The target is a bacterial KTSC domain-containing protein, and the sequence used here may be just one domain of it.

Target sequence: MKKYRNLGGGSNVAAYEITADAITIKFIDGTVHTYDAKKPGAAHVAQMKVMALAGKGLFDYIKRYVKSNHAK

The binder is an antibody Fv, starting from these heavy-chain and light-chain sequences: VH: QVQLVQSGAEVKKPGASVKVSCKASGYIFDDHYLHWVRQAPGQRLEWMGWIDIKLNVLRYSQKFQDRVTITRDTSTTTAYMELSSLRSEDTAVYYCALDLDPGGGGYLDIWGQGTMVTVSS VL: DIVMTQSPDSLAVSLGERATINCKSSQSLYSFEYKKDLLAWYQQKPGQPPNLLIYWASTRYSGVPDRFSGSGSGTDFTLTISSLQAEDVAVYYCHQDDGFSSTFGGGTKVEIK

In silico complex, binder last:
């Protein structure tokens, strides 16, 4: 997994892994979730990949728009 | 001291495309986003999208995603916004703007001078 | 989409008096990543780009006079000009950006009474 840069300073996202159809996120508490085209959907996954690569906004996006809607 | 200098005013016919440039000078391509924002006469500001110039990562406004293309040239520190299939309602001043602080978010501290694009028959 | 509503649409204030501008968002602007409300205020004069005044609801941008202050949280925000000066005649915009969408308020025109 790649380290999330956390440029905003307060994110609970620790690391991420990007695949063609999914993003897997490791949180600071050790929780791991995979987000894919079924849950939460391709549009959300695309946005989460953008924010993961950018190093900011990802945790806010999950909290507001994705919540617990993950595949695993 | 960072400045954003945009290309000059343009007059276009409906159905044409326009490509506006935004050159950054003084510093930078590390960990910041360049935004495109437009303002039609007498209207509010309207966000079109952003680019992380270093990573070439983009986000488009849902309203414009089918017609807007944002690109960059790192060798000249220049970003571009191209809007296709122009209509009269696309008449506006087009701005580029930056959030310079890598740890910043939710604000734009450096703005270009604006580029007037007029779409008329 | 987050709706940003400013009030009033225009405001006339005597020199040296207080001007108050309100901005409401349709949903909370609090960022868990920044531990701040992601609300900014801009000043725009005719023929010029916007100038940043306040970010993160209450943080004054560098070089902005002390008479400008921002307050509020969640969905309700205020820009205050404590003692209006002649050079403060402009349109003021609130702005939100959550990295997914970005929305500006409709603007408030401030004039000398």
């Amino acid at each position: 997994m790649k380290k999330y840069r956390n440029l905003g300073g307060g994110s609970n996202v620790a690391a991420y892994e990007i695949t063609a159809d999914a993003i897997t996120i490791k949180f600071i508490d050790g929780t791991v979730h995979t987000y894919d085209a079924k849950k939460p959907g391709a549009a959300h996954v695309a946005q989460m990949k953008v924010m993961a690569l950018a190093g900011k906004g990802l945790f806010d996006y999950i909290k507001r728009y994705v919540k617990s809607n993950h595949a695993k | 001291q960072v400045q954003l200098v945009q290309s000059g005013a343009e007059v276009k016919k409906p159905g044409a495309s326009v490509k506006v440039s935004c050159k950054a000078s003084g510093y930078i391509f590390d960990d910041h986003y360049l935004h495109w924002v437009r303002q039609a006469p007498g209207q509010r500001l309207e966000w079109m999208g952003w680019i992380d110039i270093k990573l070439n990562v983009l986000r488009y406004s849902q309203k414009f995603q089918d017609r807007v293309t944002i690109t960059r040239d790192t060798s000249t520190t220049t970003a571009y916004m191209e809007l296709s299939s122009l209509r009269s309602e696309d008449t506006a001043v087009y701005y580029c703007a930056l959030d310079l602080d890598p740890g910043g978010g939710g604000y734009l501290d450096i703005w270009g001078q604006g580029t007037m694009v007029t779409v008329s028959s | 989409d987050i709706v940003m509503t400013q009030s009033p649409d225009s405001l006339a204030v005597s020199l040296g008096e207080r001007a108050t501008i309100n901005c409401k968002s349709s949903q909370s602007l609090y960022s868990f990543e920044y531990k701040k409300d992601l609300l900014a205020w801009y000043q725009q004069k005719p023929g010029q780009p916007p100038n940043l005044l306040i970010y993160w609801a209450s943080t004054r941008y560098s070089g902005v006079p002390d008479r400008f202050s921002g307050s509020g949280s969640g969905t309700d925000f205020t820009l205050t000009i404590s003692s209006l000066q002649a050079e403060d005649v402009a349109v003021y915009y609130c702005h939100q950006d959550d990295g997914f969408s970005s929305t500006f308020g409709g603007g408030t025109k401030v004039e000398i009474k």

The site on the target combines a loop spanning Tyr4 to Ser11 with a largely helical stretch from Gln47 to Tyr65. It mixes nonpolar surface with charged residues such as Arg5, Lys56, Asp60 and Arg64. Numbering is sequential along each chain.

All structures and binding outcomes described here are computed, and none comes from an experiment. Each mutant is made from, and compared with, the best design so far, called the incumbent.

## Light-chain Tyr34→Ile

What does Tyr34→Ile do in CDR-L1?

Prediction: The mutant ranks worse and is set aside. Tyrosine and isoleucine both lie against target Gly8, so the contacts do not explain the difference. A flat ring may cover this glycine-rich loop better than a branched side chain.

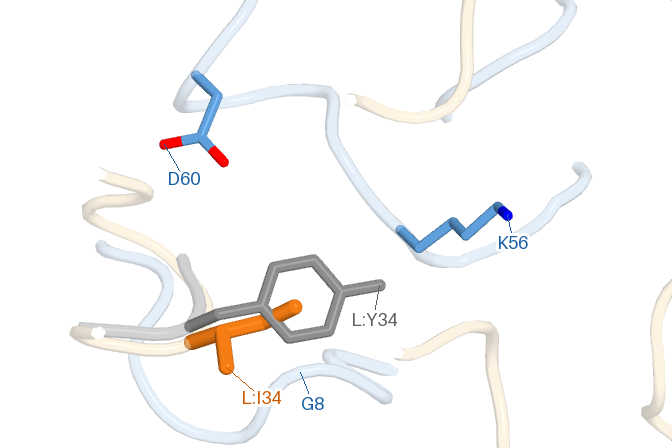
Light-chain Tyr34→Ile, with the old side chain in gray, the new one in orange, and target Gly8, Lys56 and Asp60 in blue. Each close-up shows one of several predicted models, with close polar atoms joined by dashes; the description keeps to bonds found in a majority of the models.

## Light-chain Ser31→Trp

How does Ser31→Trp fare in the same loop?

Prediction: Predicted affinity is far lower, and serine stays. Its hydroxyl hydrogen-bonds to target Asp60, whereas the mutant cannot be placed reliably on the target. Both the loss of that hydroxyl and the added bulk could be responsible.

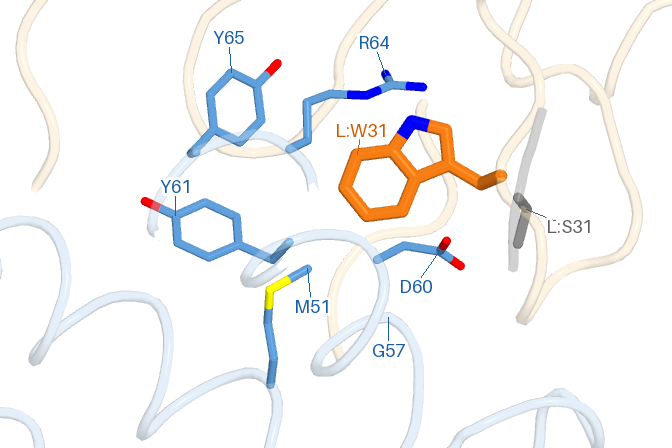
Light-chain Ser31→Trp with target Asp60, Tyr61, Arg64 and Tyr65.

## Light-chain Phe32→Trp

What happens one position along, with Phe32→Trp?

Prediction: The modelled interface improves, and this mutant becomes the incumbent. Phenylalanine rests against target Phe59 and Lys63, with a backbone hydrogen bond to Asp60. Tryptophan keeps all of this and also presses against Asp60, suggesting that its larger ring covers more of the helix.

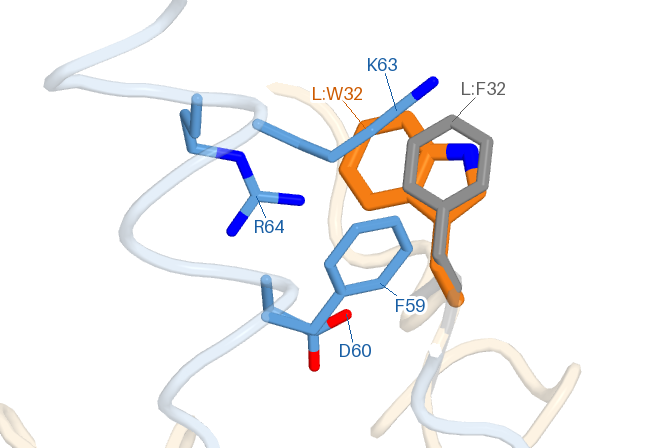
Light-chain Phe32→Trp with target Phe59, Asp60, Lys63 and Arg64.

## Light-chain Trp32→His

How does another ring compare, in Trp32→His?

Prediction: The replacement is predicted to be deleterious, so tryptophan remains. Histidine still meets target Phe59 and Lys63 and keeps the backbone bond, but no longer packs against Asp60. Light-chain Tyr30 also loses its backbone hydrogen bond to target Arg64, and light-chain Glu33 sits near the like charge of target Asp60. The smaller, more polar ring probably supports the loop less well.

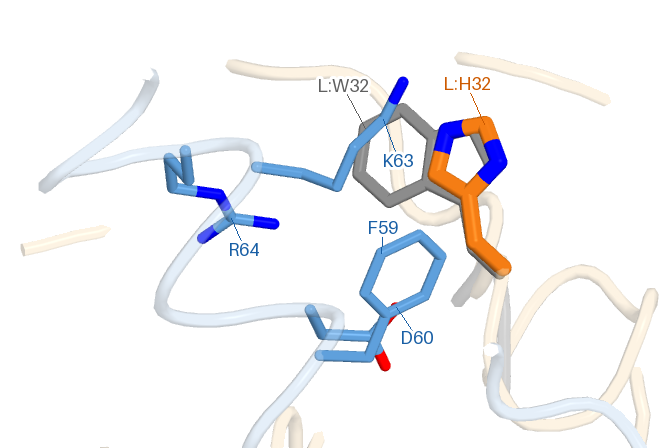
Light-chain Trp32→His with target Phe59, Asp60, Lys63 and Arg64.

## Replacements in CDR-H2, H3 and L1

What comes of heavy-chain Leu58→Phe + Pro102→Ala + Gly104→Arg + light-chain Ser31→Ala?

Prediction: This combination ranks far worse and is dropped. In the incumbent, the heavy-chain residues only graze target Val50, Leu7 and Lys56, respectively, while light-chain Ser31 hydrogen-bonds to target Asp60. The mutant has no dependable modelled arrangement. Losing the serine hydroxyl is a plausible cause, but no replacement can be singled out.

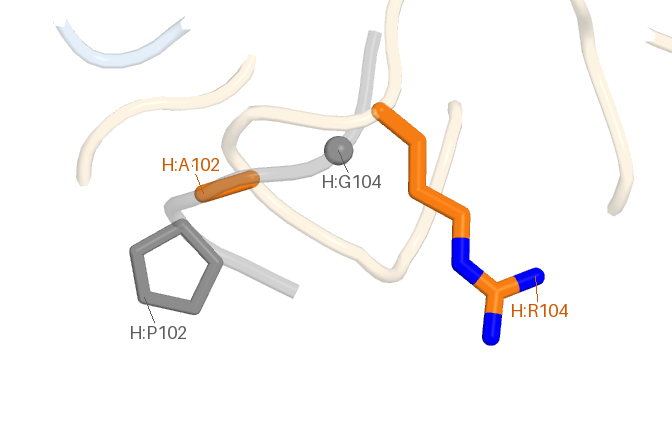
Heavy-chain Gly104→Arg + Pro102→Ala, with no target residue near enough to draw.

## Replacements in CDR-H3 and L1

And heavy-chain Gly104→Asn + light-chain Ser28→Gly + Glu33→Trp + Tyr34→Leu?

Prediction: The set is predicted to be severely damaging, and the incumbent stands. Light-chain Glu33 ordinarily hydrogen-bonds to target Tyr4, Ser11 and the backbone from Gly57 to Phe59. Light-chain Ser28 bonds through its backbone to target Arg64, light-chain Tyr34 covers target Gly8, and heavy-chain Gly104 brushes target Lys56. The mutant's placement is uncertain. Disrupting the glutamate network is a likely contributor, though it is not isolated here.

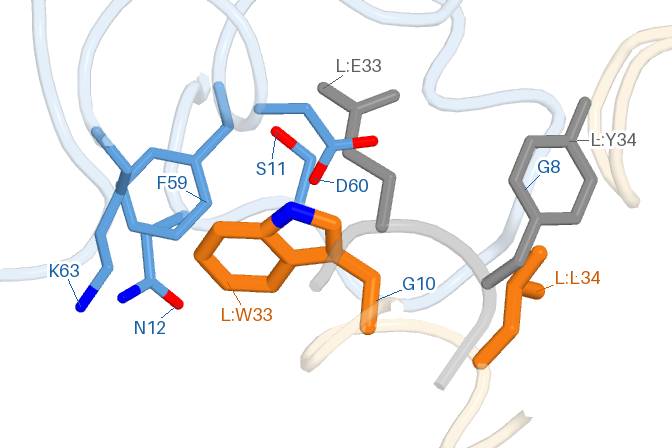
Light-chain Glu33→Trp + Tyr34→Leu, overlaid on the earlier pose, with target Gly8, Gly10, Ser11, Phe59 and Asp60.

## Light-chain Ser31→Val

What is the effect of Ser31→Val in CDR-L1?

Prediction: Predicted affinity is much lower, so serine is retained. Valine's side chain cannot hydrogen-bond to target Asp60, and no trustworthy complex emerges. Since valine is only modestly larger, the position appears to need the hydroxyl, a very compact residue, or both.

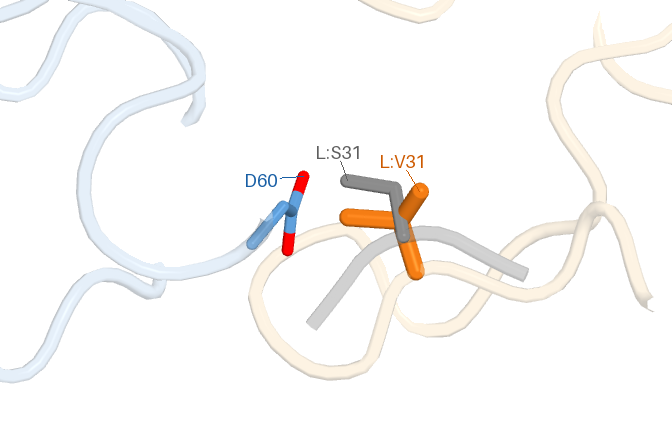
Light-chain Ser31→Val, overlaid on the earlier pose, with target Asp60.

## Heavy-chain Asp31→Tyr

How does CDR-H1 respond to Asp31→Tyr?

Prediction: The replacement is predicted to be neutral and is not adopted. Aspartate forms a salt bridge with target Arg5 and lies against Leu7, while tyrosine only skims Arg5. A salt bridge appears between heavy-chain Asp99 and target Lys56, which may offset the loss.

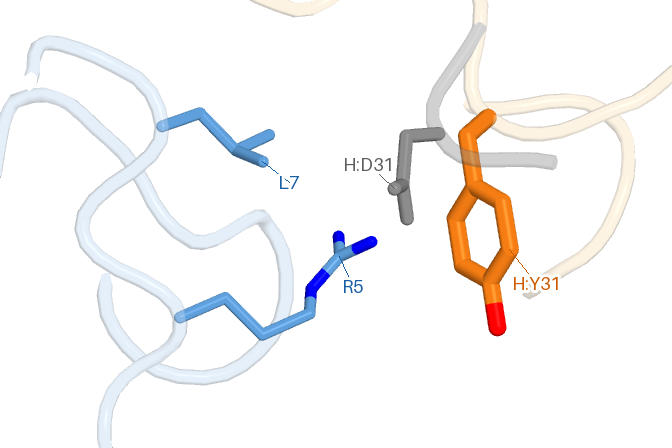
Heavy-chain Asp31→Tyr with target Arg5 and Leu7.

## Light-chain Lys35→Gln

What follows when Lys35→Gln removes a charge from CDR-L1?

Prediction: The mutant ranks about the same, leaving the incumbent in place. Lysine has only a glancing contact with target Gly10, and glutamine makes no lasting one. Although heavy-chain Asp52 gains a salt bridge with target Arg5, the replaced position itself seems to contribute little.

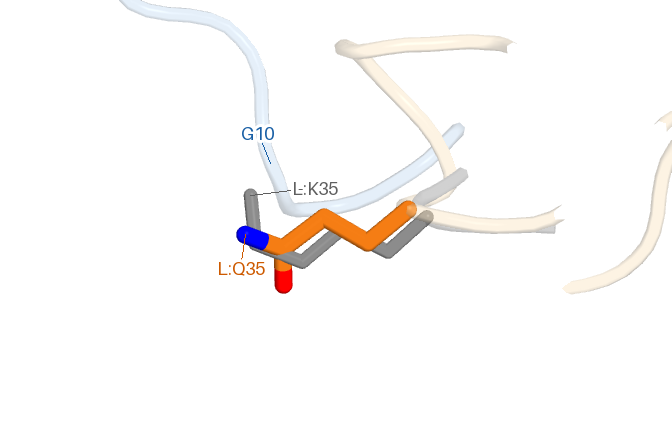
Light-chain Lys35→Gln with target Gly10.

## Light-chain Glu33→Leu

Where does Glu33→Leu, also in CDR-L1, leave the design?

Prediction: It is predicted to be strongly deleterious and is discarded. Glutamate fits between the target's Tyr4 and Ser11 and the backbone from Gly57 to Phe59, where a helix begins. Such hydroxyls and backbone amides suit a carboxylate. Leucine is similar in size but its side chain accepts no hydrogen bonds, which probably explains why the mutant finds no well-defined position.

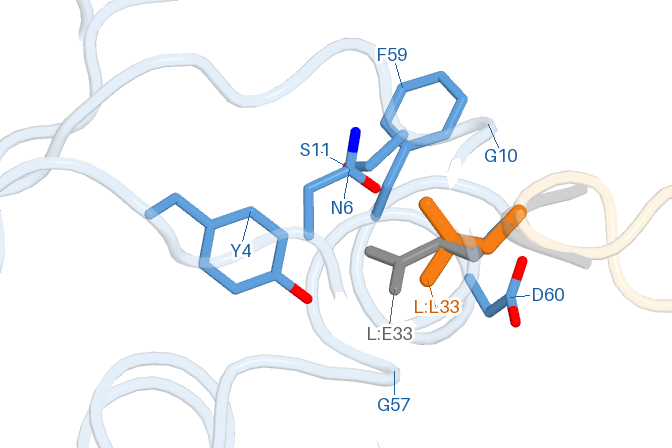
Light-chain Glu33→Leu, overlaid on the earlier pose, with target Tyr4, Ser11, Gly57, Phe59 and Asp60.

## Light-chain Tyr34→Leu

What does Tyr34→Leu do on its own?

Prediction: The modelled interface deteriorates, and tyrosine stays. Leucine preserves the contact with target Gly8, but light-chain Glu33 now lies close to the negative charge of target Asp60. Together with the isoleucine result, this suggests that nonpolar bulk alone does not substitute for tyrosine.

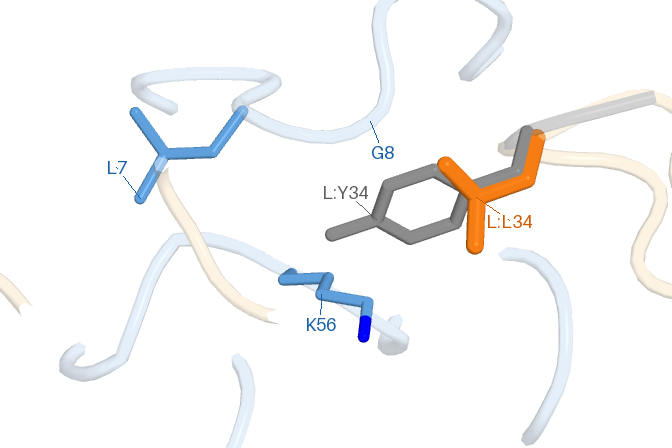
Light-chain Tyr34→Leu with target Leu7, Gly8 and Lys56.

## Light-chain Gly99→Arg

How does Gly99→Arg fare in CDR-L3?

Prediction: Predicted affinity is higher, making this the incumbent. Glycine scarcely reaches target Met51, whereas arginine extends to a salt bridge with target Asp60, a plausible source of the gain.

The heavy-chain contacts shift too. Asp31 gains a backbone hydrogen bond to target Lys56, Leu55 settles against target Ala54, and Lys54 approaches the like charge of target Arg5. Heavy-chain Trp50 and Arg59 let go of target Val50 and Gln47, respectively.

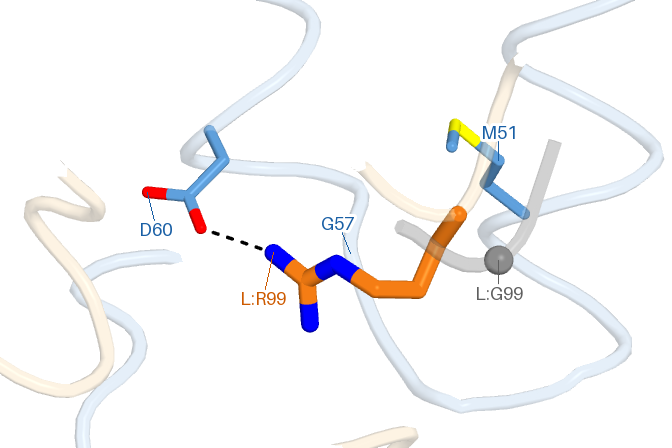
Light-chain Gly99→Arg with target Met51, Gly57 and Asp60.

## Heavy-chain Pro102→Gly

What happens with Pro102→Gly in CDR-H3?

Prediction: The mutant ranks worse and is not kept. Proline lightly touches target Leu7 and Lys56, and glycine brushes only Leu7. Among other shifts, heavy-chain Trp50 regains target Val50 while heavy-chain Leu55 loses target Ala54. These mixed changes give no clear explanation, though added loop flexibility may be costly in this background.

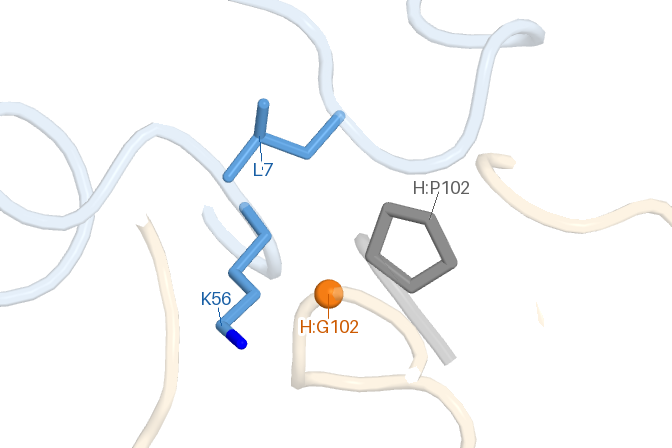
Heavy-chain Pro102→Gly with target Leu7 and Lys56.

## Light-chain Tyr34→Pro

What about Tyr34→Pro in CDR-L1?

Prediction: Proline is predicted to be damaging, so the incumbent is unchanged. Tyrosine only grazes target Gly8 in this design, and proline does the same to Gly8 and Gly9. Contacts elsewhere are traded: light-chain Glu33 gains a hydrogen bond to target Tyr4, for example, while light-chain Ser28 loses its backbone bond to target Arg64. Tyrosine may therefore help shape the loop as well as touch the target.

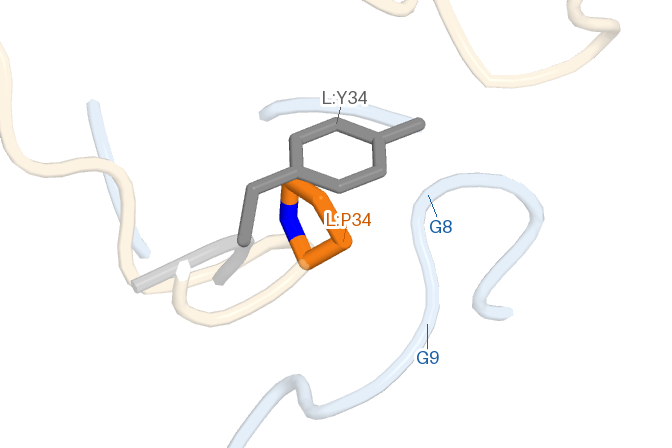
Light-chain Tyr34→Pro with target Gly8 and Gly9.

## Light-chain Phe100→Leu

How does CDR-L3 respond to Phe100→Leu?

Prediction: The replacement is predicted to be beneficial and is carried forward. Leucine keeps phenylalanine's packing against target Gln47, Tyr61 and Tyr65 and adds Met51, so its branched shape may fit between the helices better. Hydrogen bonds also form from heavy-chain Arg59 to target Gln47, the heavy-chain Pro102 backbone to target Lys56, and light-chain Gln27 to target Tyr65.

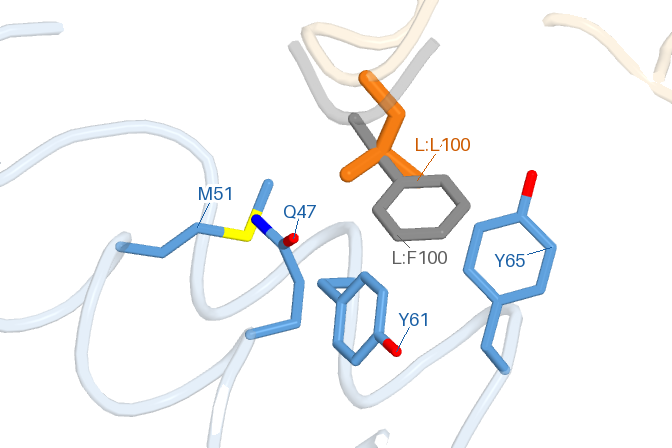
Light-chain Phe100→Leu with target Gln47, Met51, Tyr61 and Tyr65.

## Replacements in CDR-H1, H3 and L3

What comes of heavy-chain Asp31→Ser + Tyr33→Phe + Pro102→Gly + light-chain Arg99→Gly?

Prediction: The combination ranks better and becomes the incumbent. Where heavy-chain Tyr33 lies against target Lys56, phenylalanine also reaches Leu7 and Ala54. The other replacements give up the salt bridges from heavy-chain Asp31 to target Arg5 and light-chain Arg99 to target Asp60, along with the heavy-chain Pro102 backbone bond to target Lys56.

Meanwhile, heavy-chain Trp50 packs against target Val50 and Ala54, heavy-chain Asp52 switches its salt bridge from target Lys56 to Arg5, and heavy-chain Lys54 no longer crowds that arginine. Better packing and charge pairing may outweigh the losses, but no single replacement can take the credit. Both glycines rank worse in earlier single comparisons, so their costs are either context-dependent or compensated here.

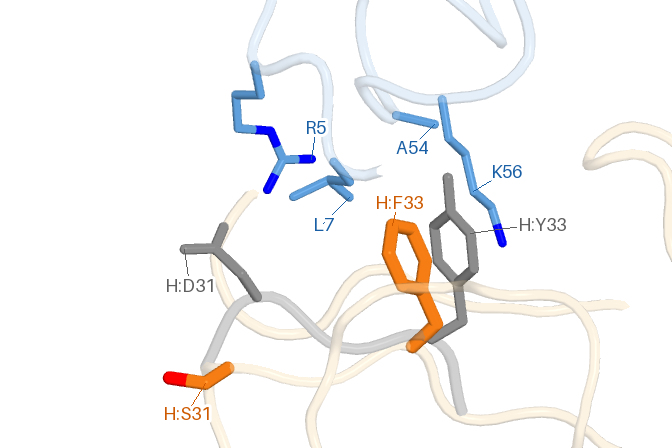
Heavy-chain Tyr33→Phe + Asp31→Ser, with the earlier binder overlaid on the new pose beside target Arg5, Leu7, Ala54 and Lys56.

## The resulting design

This last mutant is the best overall and ranks far better than the start, with a confidently predicted interface. It carries heavy-chain Asp31→Ser + Tyr33→Phe + Pro102→Gly and light-chain Phe32→Trp + Phe100→Leu. Light-chain position 99 is back to its original glycine.

Final sequences: VH: QVQLVQSGAEVKKPGASVKVSCKASGYIFDSHFLHWVRQAPGQRLEWMGWIDIKLNVLRYSQKFQDRVTITRDTSTTTAYMELSSLRSEDTAVYYCALDLDGGGGGYLDIWGQGTMVTVSS VL: DIVMTQSPDSLAVSLGERATINCKSSQSLYSWEYKKDLLAWYQQKPGQPPNLLIYWASTRYSGVPDRFSGSGSGTDFTLTISSLQAEDVAVYYCHQDDGLSSTFGGGTKVEIK

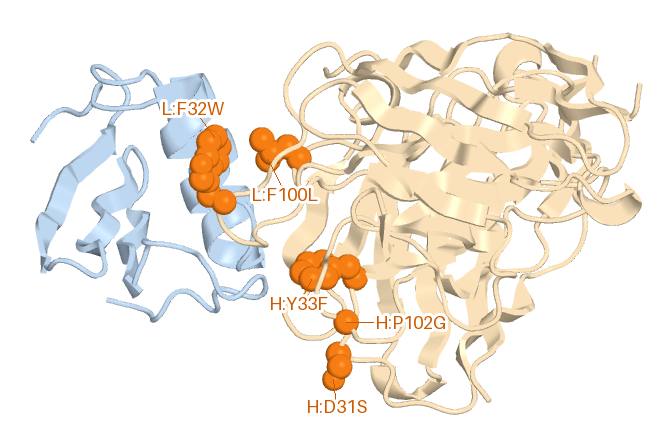
The whole final complex, with the target in pale blue, the binder in pale orange, and side chains that differ from the start as orange spheres.

## What does this target want from a binder?

The predictions favor an interface anchored by CDR-L1. Light-chain Ser31 offers a small hydroxyl side chain to target Asp60, and light-chain Glu33 supplies a carboxylate to the polar pocket around target Tyr4, Ser11 and Gly57. Large aromatics do best on either side of that glutamate: light-chain Trp32 against the helix at target Phe59 and Lys63, and light-chain Tyr34 over target Gly8. In CDR-L3, leucine is preferred to phenylalanine at position 100, beside target Met51 and Tyr61.

On the heavy-chain side, the favored design sets aromatic Phe33 and Trp50 against the nonpolar surface of target Leu7, Val50 and Ala54, and pairs Asp52 with target Arg5, although none of these is tested alone. Charges at heavy-chain 31 and light-chain 35 appear dispensable, and light-chain Arg99 helps in one background without being essential.

The predictions argue most strongly against bulky or nonpolar replacements at light-chain 31 and 33. They also disfavor histidine at light-chain 32, aliphatic residues or proline at light-chain 34, and glycine introduced by itself at heavy-chain 102.